Side-chain swaps in a minibinder for a DeoR/GlpR family regulator

The target was a DeoR/GlpR family DNA-binding transcription regulator from Bacillales.

Target sequence: MCSYIFLLLTALELARTLKEMQIRLTVVTSGINTALELHEHPDITVILLGGIVKRGSYSLEDSLGVNILNQINIDLMFTSANGFSFESGLSDFSVYEVELKKAMVNASNKVVALLDHTKINKNSIASFASIDQIDTIITDFAITDDYAKKFKEQNIEVMIVSTDEFE

Starting binder sequence: DDARRSRRSRNPLIVALVIDLDGGDHARQILEAAFEIFMEAYEDYLEAAGGSPEDVRELRASWRAILRRRL

Predicted complex (target, then binder):
Amino acid sequence: MCSYIFLLLTALELARTLKEMQIRLTVVTSGINTALELHEHPDITVILLGGIVKRGSYSLEDSLGVNILNQINIDLMFTSANGFSFESGLSDFSVYEVELKKAMVNASNKVVALLDHTKINKNSIASFASIDQIDTIITDFAITDDYAKKFKEQNIEVMIVSTDEFE
Amino acid sequence: DDARRSRRSRNPLIVALVIDLDGGDHARQILEAAFEIFMEAYEDYLEAAGGSPEDVRELRASWRAILRRRL
């Protein structure tokens, strides 16, 4: 229950940054606060995927609102996940969120996964993207030579964010 | 075909954002890297739509200043 409240807060920081830019784009999201942050921007169109809002949730739930995805091509998708593995790809806790993310992945030309090290080599309840649907992974995970070989074999670009303790 | 699509492809870039980084150790750096990827894609979009290199350069400088302030 409470996990759904945090699900889209990080997208809010990206939305706040986009809000200050002189930029023209369309944003697809299930995040109510993300949509609210952006809806007054003169050149940003927000497609808020519809569904059921549950008490205490900041996102729309279920797959009712995904039909519009059949009519658009998403150029670039940025998504987090509760788990990543080479066996299961990207996975999450909630089946309804998985169905939404599956539809978004299937409509997307490029998928960028944002995964801290706690998500690597983890499987959650249901997968929403297979390995061949992932183009880029951004992580703080110190990958081994074995992992680097696997990512290269799967044509997944990896961006490792460094610690800045030793500038 | 490709040439026709290129000349008439002036629709806005469409980006999906479904991000929940639990405030992990490097969430800020991960978000910054995501913005780098987004800006590269947006710069490519602007160039395809006839934007000048100068306009692209100005946009890049602007968003980095905003990002440093917010994140």

All structures here were computer models of the binder with its target, and all binding outcomes were predictions drawn from them, not measurements.

The first trial made the binder swaps P12K/F35Y/F38R. Next to the starting design, which served as the baseline, this variant was predicted to bind far worse. Originally, Pro12 lay against target Arg24 and Leu25, Phe35 against Leu14, Thr17 and Leu18, and Phe38 against Leu18, Leu25 and Phe78. The variant could not be placed reliably, so its contacts were unknown. Burying a charge and a hydroxyl on this largely hydrophobic surface was a plausible cause.

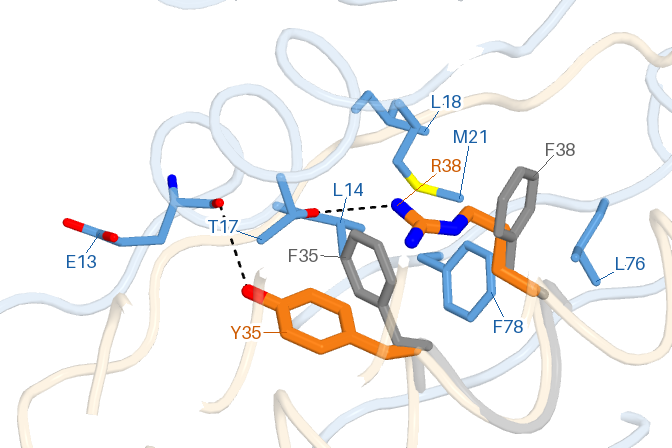
F38R and F35Y near target Leu14, Leu18 and Phe78, with old side chains gray, new ones orange and target residues blue. Dashes in these pictures mark polar contacts in a single prediction; the text goes by what most predictions agree on, which may be fewer bonds.

The next entry, L17V/A41F/Y45W, brought essentially no predicted change from the baseline. On the binder's strand, Val17 gave up target Val27 and Phe78 and picked up Ala11, while keeping its backbone hydrogen bonds to Val28 and Thr29. Phe41 reached target Asp75, Leu76 and Lys110, whereas alanine had only grazed Leu76. Trp45 stayed peripheral. Gains and losses may have balanced, and the baseline stood.

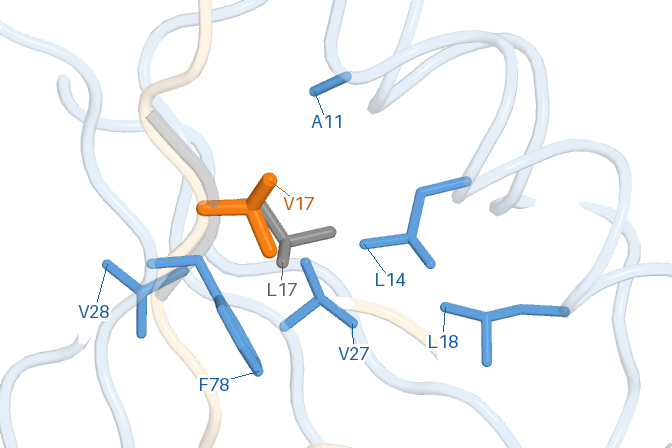
L17V beside target Ala11, Leu14, Val27 and Phe78.

A34P/F35S/L59I pushed predicted binding sharply downward. In the binder's first helix, Ser35 retained only a trace of phenylalanine's contact with the target. Pro34 traded target Leu114 for Ile138, and proline, lacking a backbone NH, tends to disrupt helices. Either change could have outweighed the closer contact of Ile59 with target Met21 and Ile23.

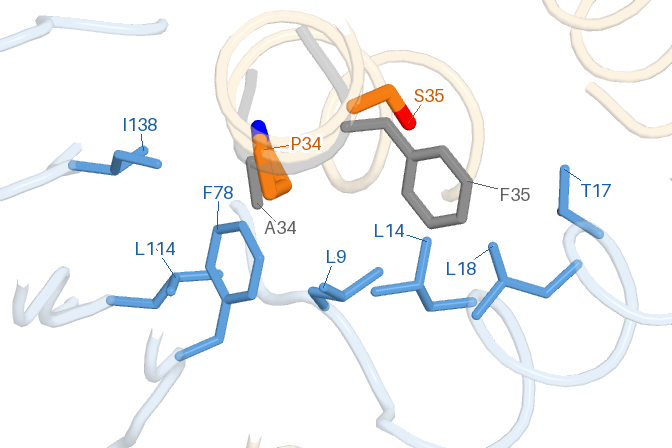
A34P and F35S near target Leu14, Leu18, Phe78 and Leu114.

Q29V/F35L/R70K and the baseline came out about equivalent in predicted binding. Leu35 touched only target Leu14, yet the design held up, suggesting that a sizeable nonpolar side chain mattered more there than an aromatic ring. Lys70, in the binder's second helix, preserved arginine's salt bridge to target Glu20 and avoided the like charge of Arg16. Val29 added target Thr163 to its contact with Val161. The swaps were not kept.

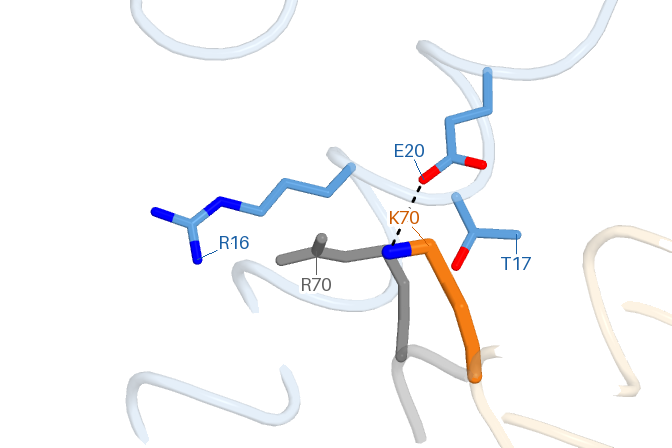
R70K beside target Arg16, Thr17 and Glu20.

For predicted binding, N11R/I30Y/Y42M was inconsequential. Arg11 formed a salt bridge with target Asp75. Tyr30, in the first helix, kept isoleucine's contacts with target Leu114, Ile138 and Val161 and added hydrogen bonds to the backbone of Leu115 and Asp140. Met42 still met target Ile23 but lost tyrosine's hydrogen bond to the Arg24 backbone. New polar contacts must displace water, which may explain why they brought no net gain.

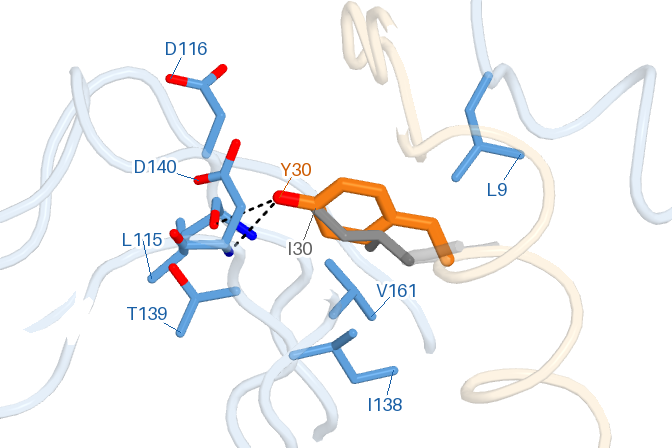
I30Y among target Leu115, Ile138, Asp140 and Val161.

Compared with the baseline, the L13K/M39I/R70W variant was predicted to bind worse. Trp70 rested against target Glu13 and Arg16 but could not make the salt bridge to Glu20. Lys13, just before the binder's strand, kept the backbone pairing with target Thr26, although neighboring Pro12 lost Leu25. Ile39 shed a faint contact with target Met21. Losing all contact between position 70 and Glu20 was one possible cost.

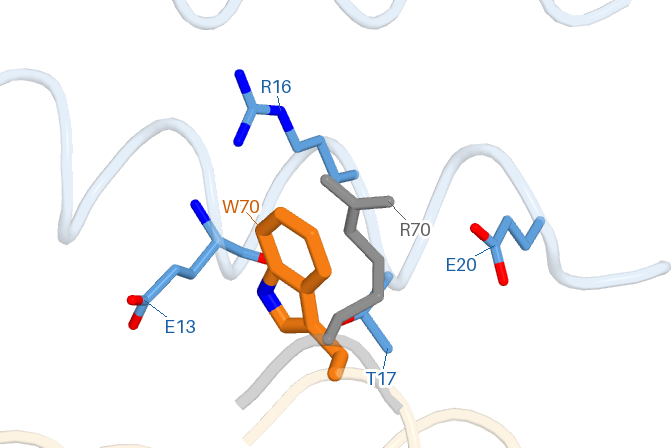
R70W near target Glu13, Arg16 and Glu20.

The V15I/V18L/D20V trial represented no real change from the baseline in predicted binding. Ile15 exchanged target Phe78 for Val27 and Leu76, Leu18 added side-chain contact with Thr79, and Val20 lost Leu7. All three kept their backbone hydrogen bonds to the target. Such bonds do not directly involve side chains, which probably helped this stretch tolerate the swaps.

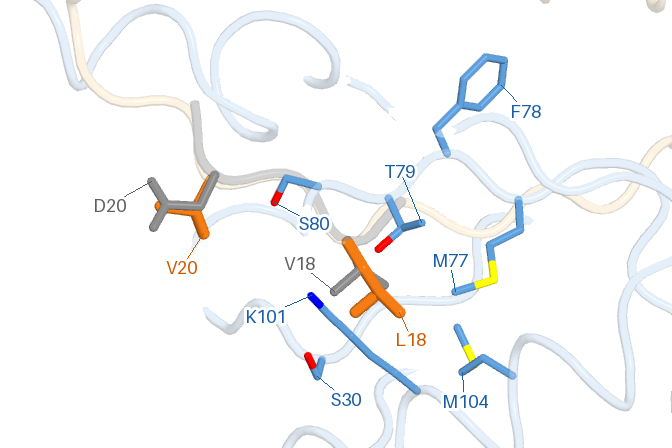
V18L and D20V near target Thr79, Ser80, Lys101 and Met104.

L31V/Y42R/L71K drove predicted binding steeply downward. The shorter Val31 only brushed target Thr10, and Lys71 lost a marginal contact with Glu13. Arg42 still met target Ile23 but lost the hydrogen bond to the Arg24 backbone. Met42 had lost that bond without evident harm, so a positive charge beside hydrophobic Ile23 and cationic Arg24 was a likelier problem, along with the looser fit at position 31.

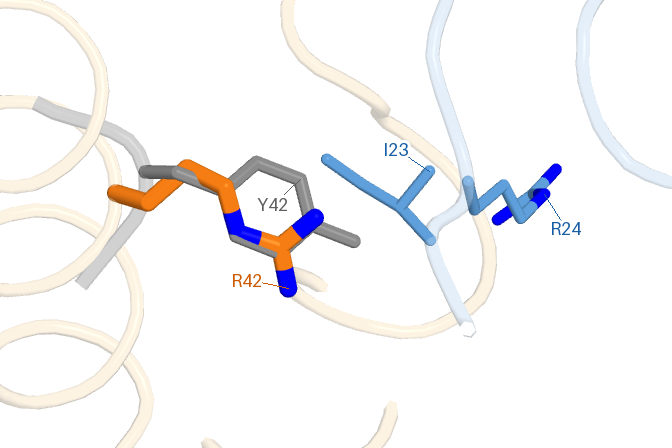
Y42R beside target Ile23 and Arg24.

Set against the baseline, P12I/L21I/I30V was weaker in predicted binding. Ile12 kept proline's partners, and Ile21 added target Leu7 to Leu114. Val30, however, no longer reached target Asp116 or Val161, and binder Ala34 lost Leu114. Since the larger tyrosine had been tolerated at position 30, valine may have underfilled the site, though the two loop swaps could also have contributed.

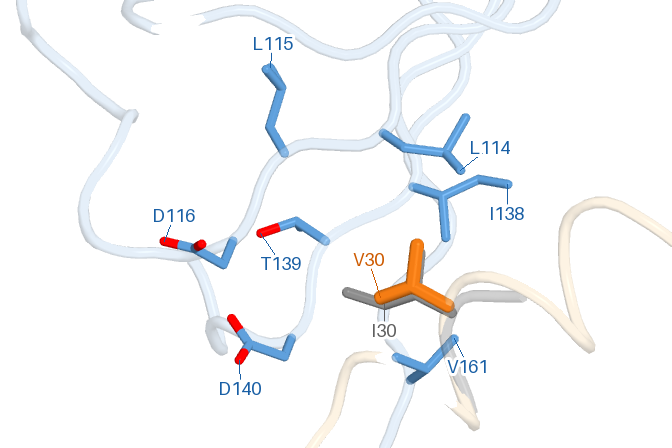
I30V among target Leu114, Asp116, Ile138 and Val161.

I30M/A41V/R70M made little difference to predicted binding, and the starting design remained the baseline. Met30 kept all of isoleucine's partners and added target Leu115, consistent with a site that accepted longer side chains. Val41 settled against target Leu76. Met70 gave up the salt bridge but still lay along target Glu20, so that charge pair appeared dispensable and was unlikely to explain the Trp70 variant's decline alone.

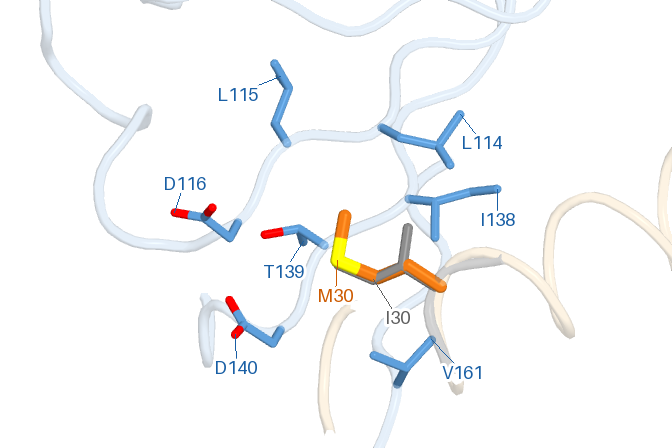
I30M among target Leu114, Leu115, Ile138 and Val161.

Next to the baseline, the I19V/Q29K/W63F variant was predicted to bind better. Val19, in the loop after the strand, kept target Phe78 and Leu114 and gained Leu14 and Thr79 despite being smaller, perhaps by seating more closely. Lys29 added a hydrogen bond to the backbone of target Ser162. Phe63, in the second helix, touched target Ile23 as well as Met21. No single swap could be credited, and all three were carried into a new baseline.

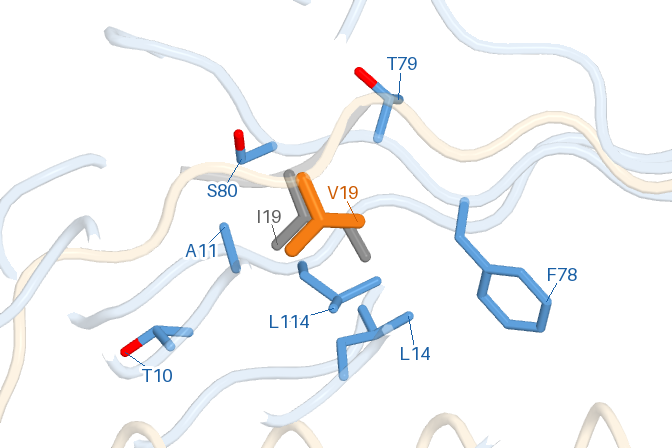
I19V among target Leu14, Phe78, Thr79 and Leu114.

R10F/V19L/F63T was a predicted regression from that baseline. Phe10 lost arginine's backbone hydrogen bond to target Arg24, and the small, polar Thr63 no longer reached Ile23. Leu19 kept valine's partners and added target Ser80, but binder Lys29 lost its bond to Ser162. Leucine may have crowded a site suited to valine, or the thinner hydrophobic cover at position 63 may have been responsible.

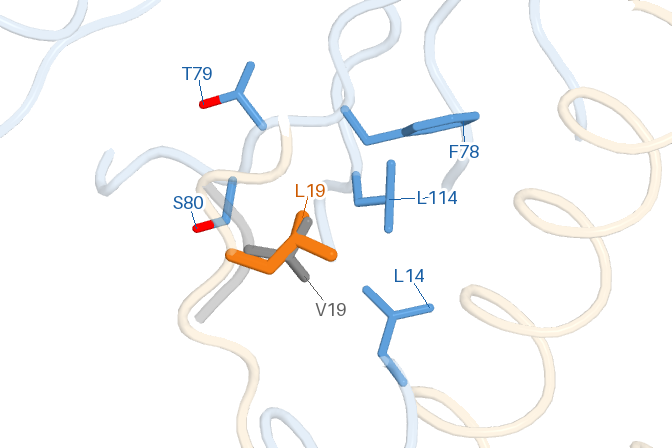
V19L among target Leu14, Phe78, Ser80 and Leu114.

L13I/F35Q/F63M sent predicted binding a long way down. Ile13 made the same contacts as leucine, while Met63 lost target Ile23. Gln35 formed a hydrogen bond with target Thr17 but lost Leu18 and Met21, and binder Val19 lost Leu14. Tyrosine, serine and now glutamine at position 35 had each accompanied a large decline, whereas leucine had not, suggesting that this surface disfavored polar groups.

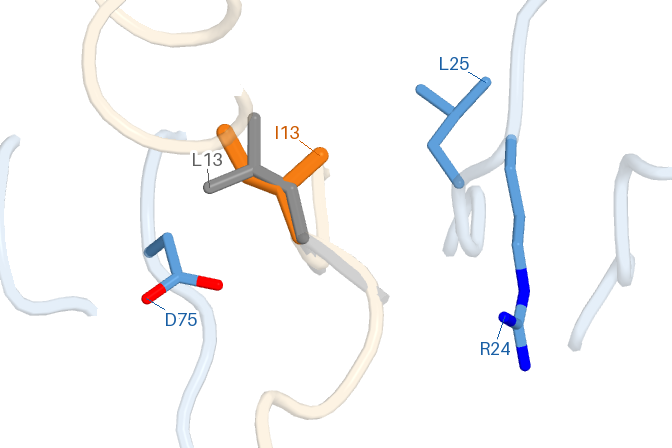
L13I beside target Arg24, Leu25 and Asp75.

R4M/V18E/L67V, set against the baseline, was stronger in predicted binding. Glu18 kept the strand's backbone bonds and its contacts with target Lys101 and Met104, and added hydrogen bonds to Thr29 and Ser30. A carboxylate can accept bonds from hydroxyl and backbone NH groups, which neither valine nor leucine could do. Position 4 had no lasting target contact before or after, and Val67 loosened its hold on target Met21. Glu18 was therefore the likeliest source of the gain, although it was not tested alone. All three swaps joined the baseline.

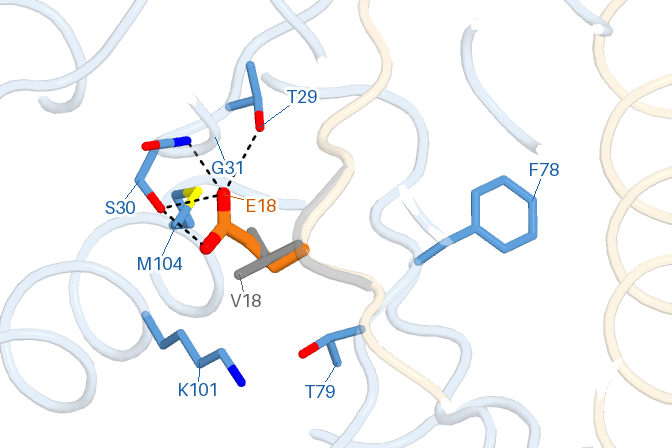
V18E among target Thr29, Ser30, Thr79 and Lys101.

For predicted binding, N11P/H26G/F38L was roughly neutral. Pro11 only skimmed target Arg24, and Gly26 gave up most of histidine's contact with Asp140. Leu38 kept target Phe78 but lost Leu18 and Leu25. Hydrogen bonds from binder Arg10 and Tyr45 to target Arg24 may have compensated. Unlike the earlier arginine, leucine kept position 38 nonpolar. The baseline was unchanged.

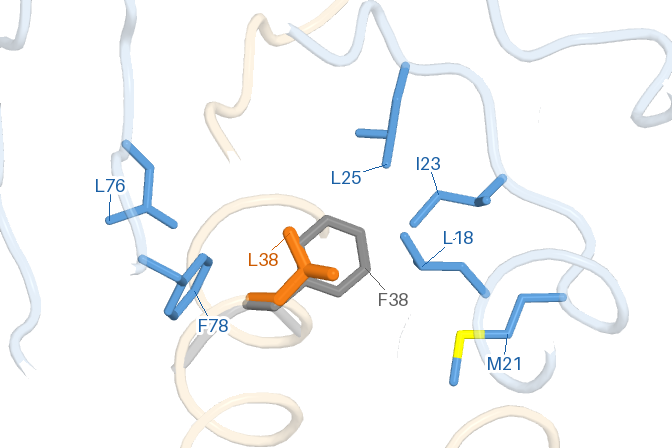
F38L among target Leu18, Leu25 and Phe78.

The P12D/D20L/K29S variant was expected to bind about as well as the baseline. Asp12 replaced proline's contacts with a hydrogen bond to target Thr26, and Leu20 reached Leu7 while keeping its backbone bond to Ser80. Ser29 retained both target Val161 and the hydrogen bond to the Ser162 backbone, so lysine's charge did not appear necessary. These swaps were also set aside.

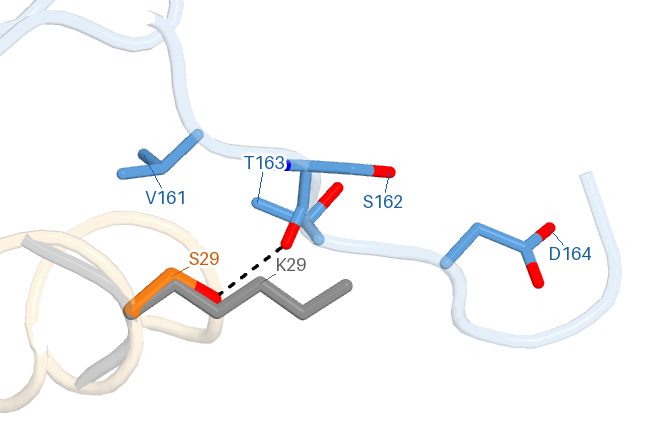
K29S beside target Val161, Ser162 and Thr163.

H26R/R28F/F63I amounted to no appreciable predicted change from the baseline. Arg26 formed a salt bridge with target Asp140, and Phe28 met Glu13. Ile63 kept target Met21 but lost Ile23, and binder Glu18 lost its hydrogen bond to Thr29. The gains may have offset these losses. The result also suggested that losing Ile23 did not by itself explain the declines of the Thr63 and Met63 variants.

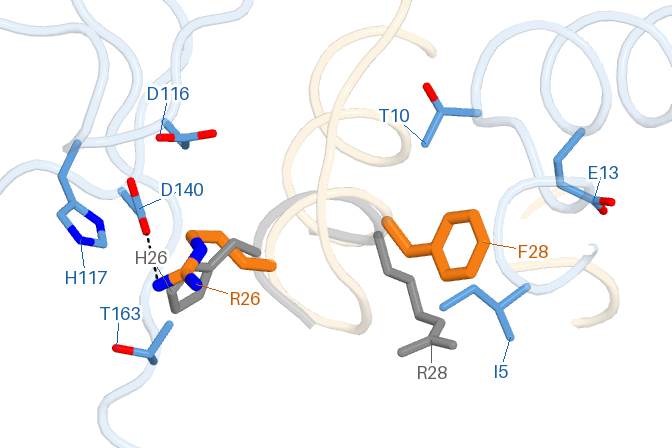
H26R and R28F near target Glu13, His117 and Asp140.

The best design overall carried R4M/V18E/I19V/Q29K/W63F/L67V. It was predicted to bind better than the starting design, and its interface was modeled with confidence.

Final binder sequence: DDAMRSRRSRNPLIVALEVDLDGGDHARKILEAAFEIFMEAYEDYLEAAGGSPEDVRELRASFRAIVRRRL

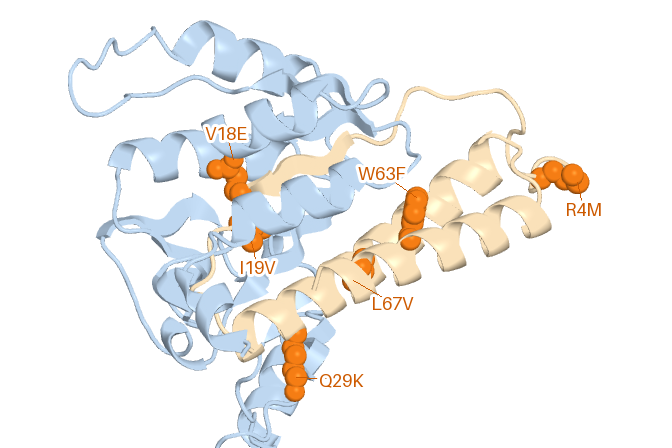
The final complex, with the target pale blue, the binder pale orange and the side chains that differ from the start shown as orange spheres.

The predictions favored a binder whose residues 13 to 20 formed backbone hydrogen bonds with two target segments, Thr26 to Thr29 and Asp75 to Ser80. Nonpolar side chains at binder positions 14 to 17 accompanied this pairing. The favored design followed them with glutamate at 18, facing target Thr29 and Ser30, and a compact valine at 19, against Leu14, Phe78 and Leu114.

On the binder's first helix, the models favored phenylalanine or leucine at 35 and 38, over the hydrophobic surface around target Leu14, Leu18 and Phe78. They favored isoleucine or a larger residue at 30, with Ala34 and Ile37 covering the adjoining patch of Phe78, Leu114 and Ile138. Position 29 could bond to the target's Ser162 backbone through lysine or serine. On the second helix, phenylalanine or isoleucine at 63 suited target Met21, and a long, flexible side chain at 70 suited Glu20, with or without a salt bridge.

The predictions disfavored designs with polar residues at 35, arginine at 38 or 42, proline at 34, valine at 30 or 31, or tryptophan at 70, as well as both designs that replaced Leu13. Because each swap was made alongside others, these preferences remained inferences.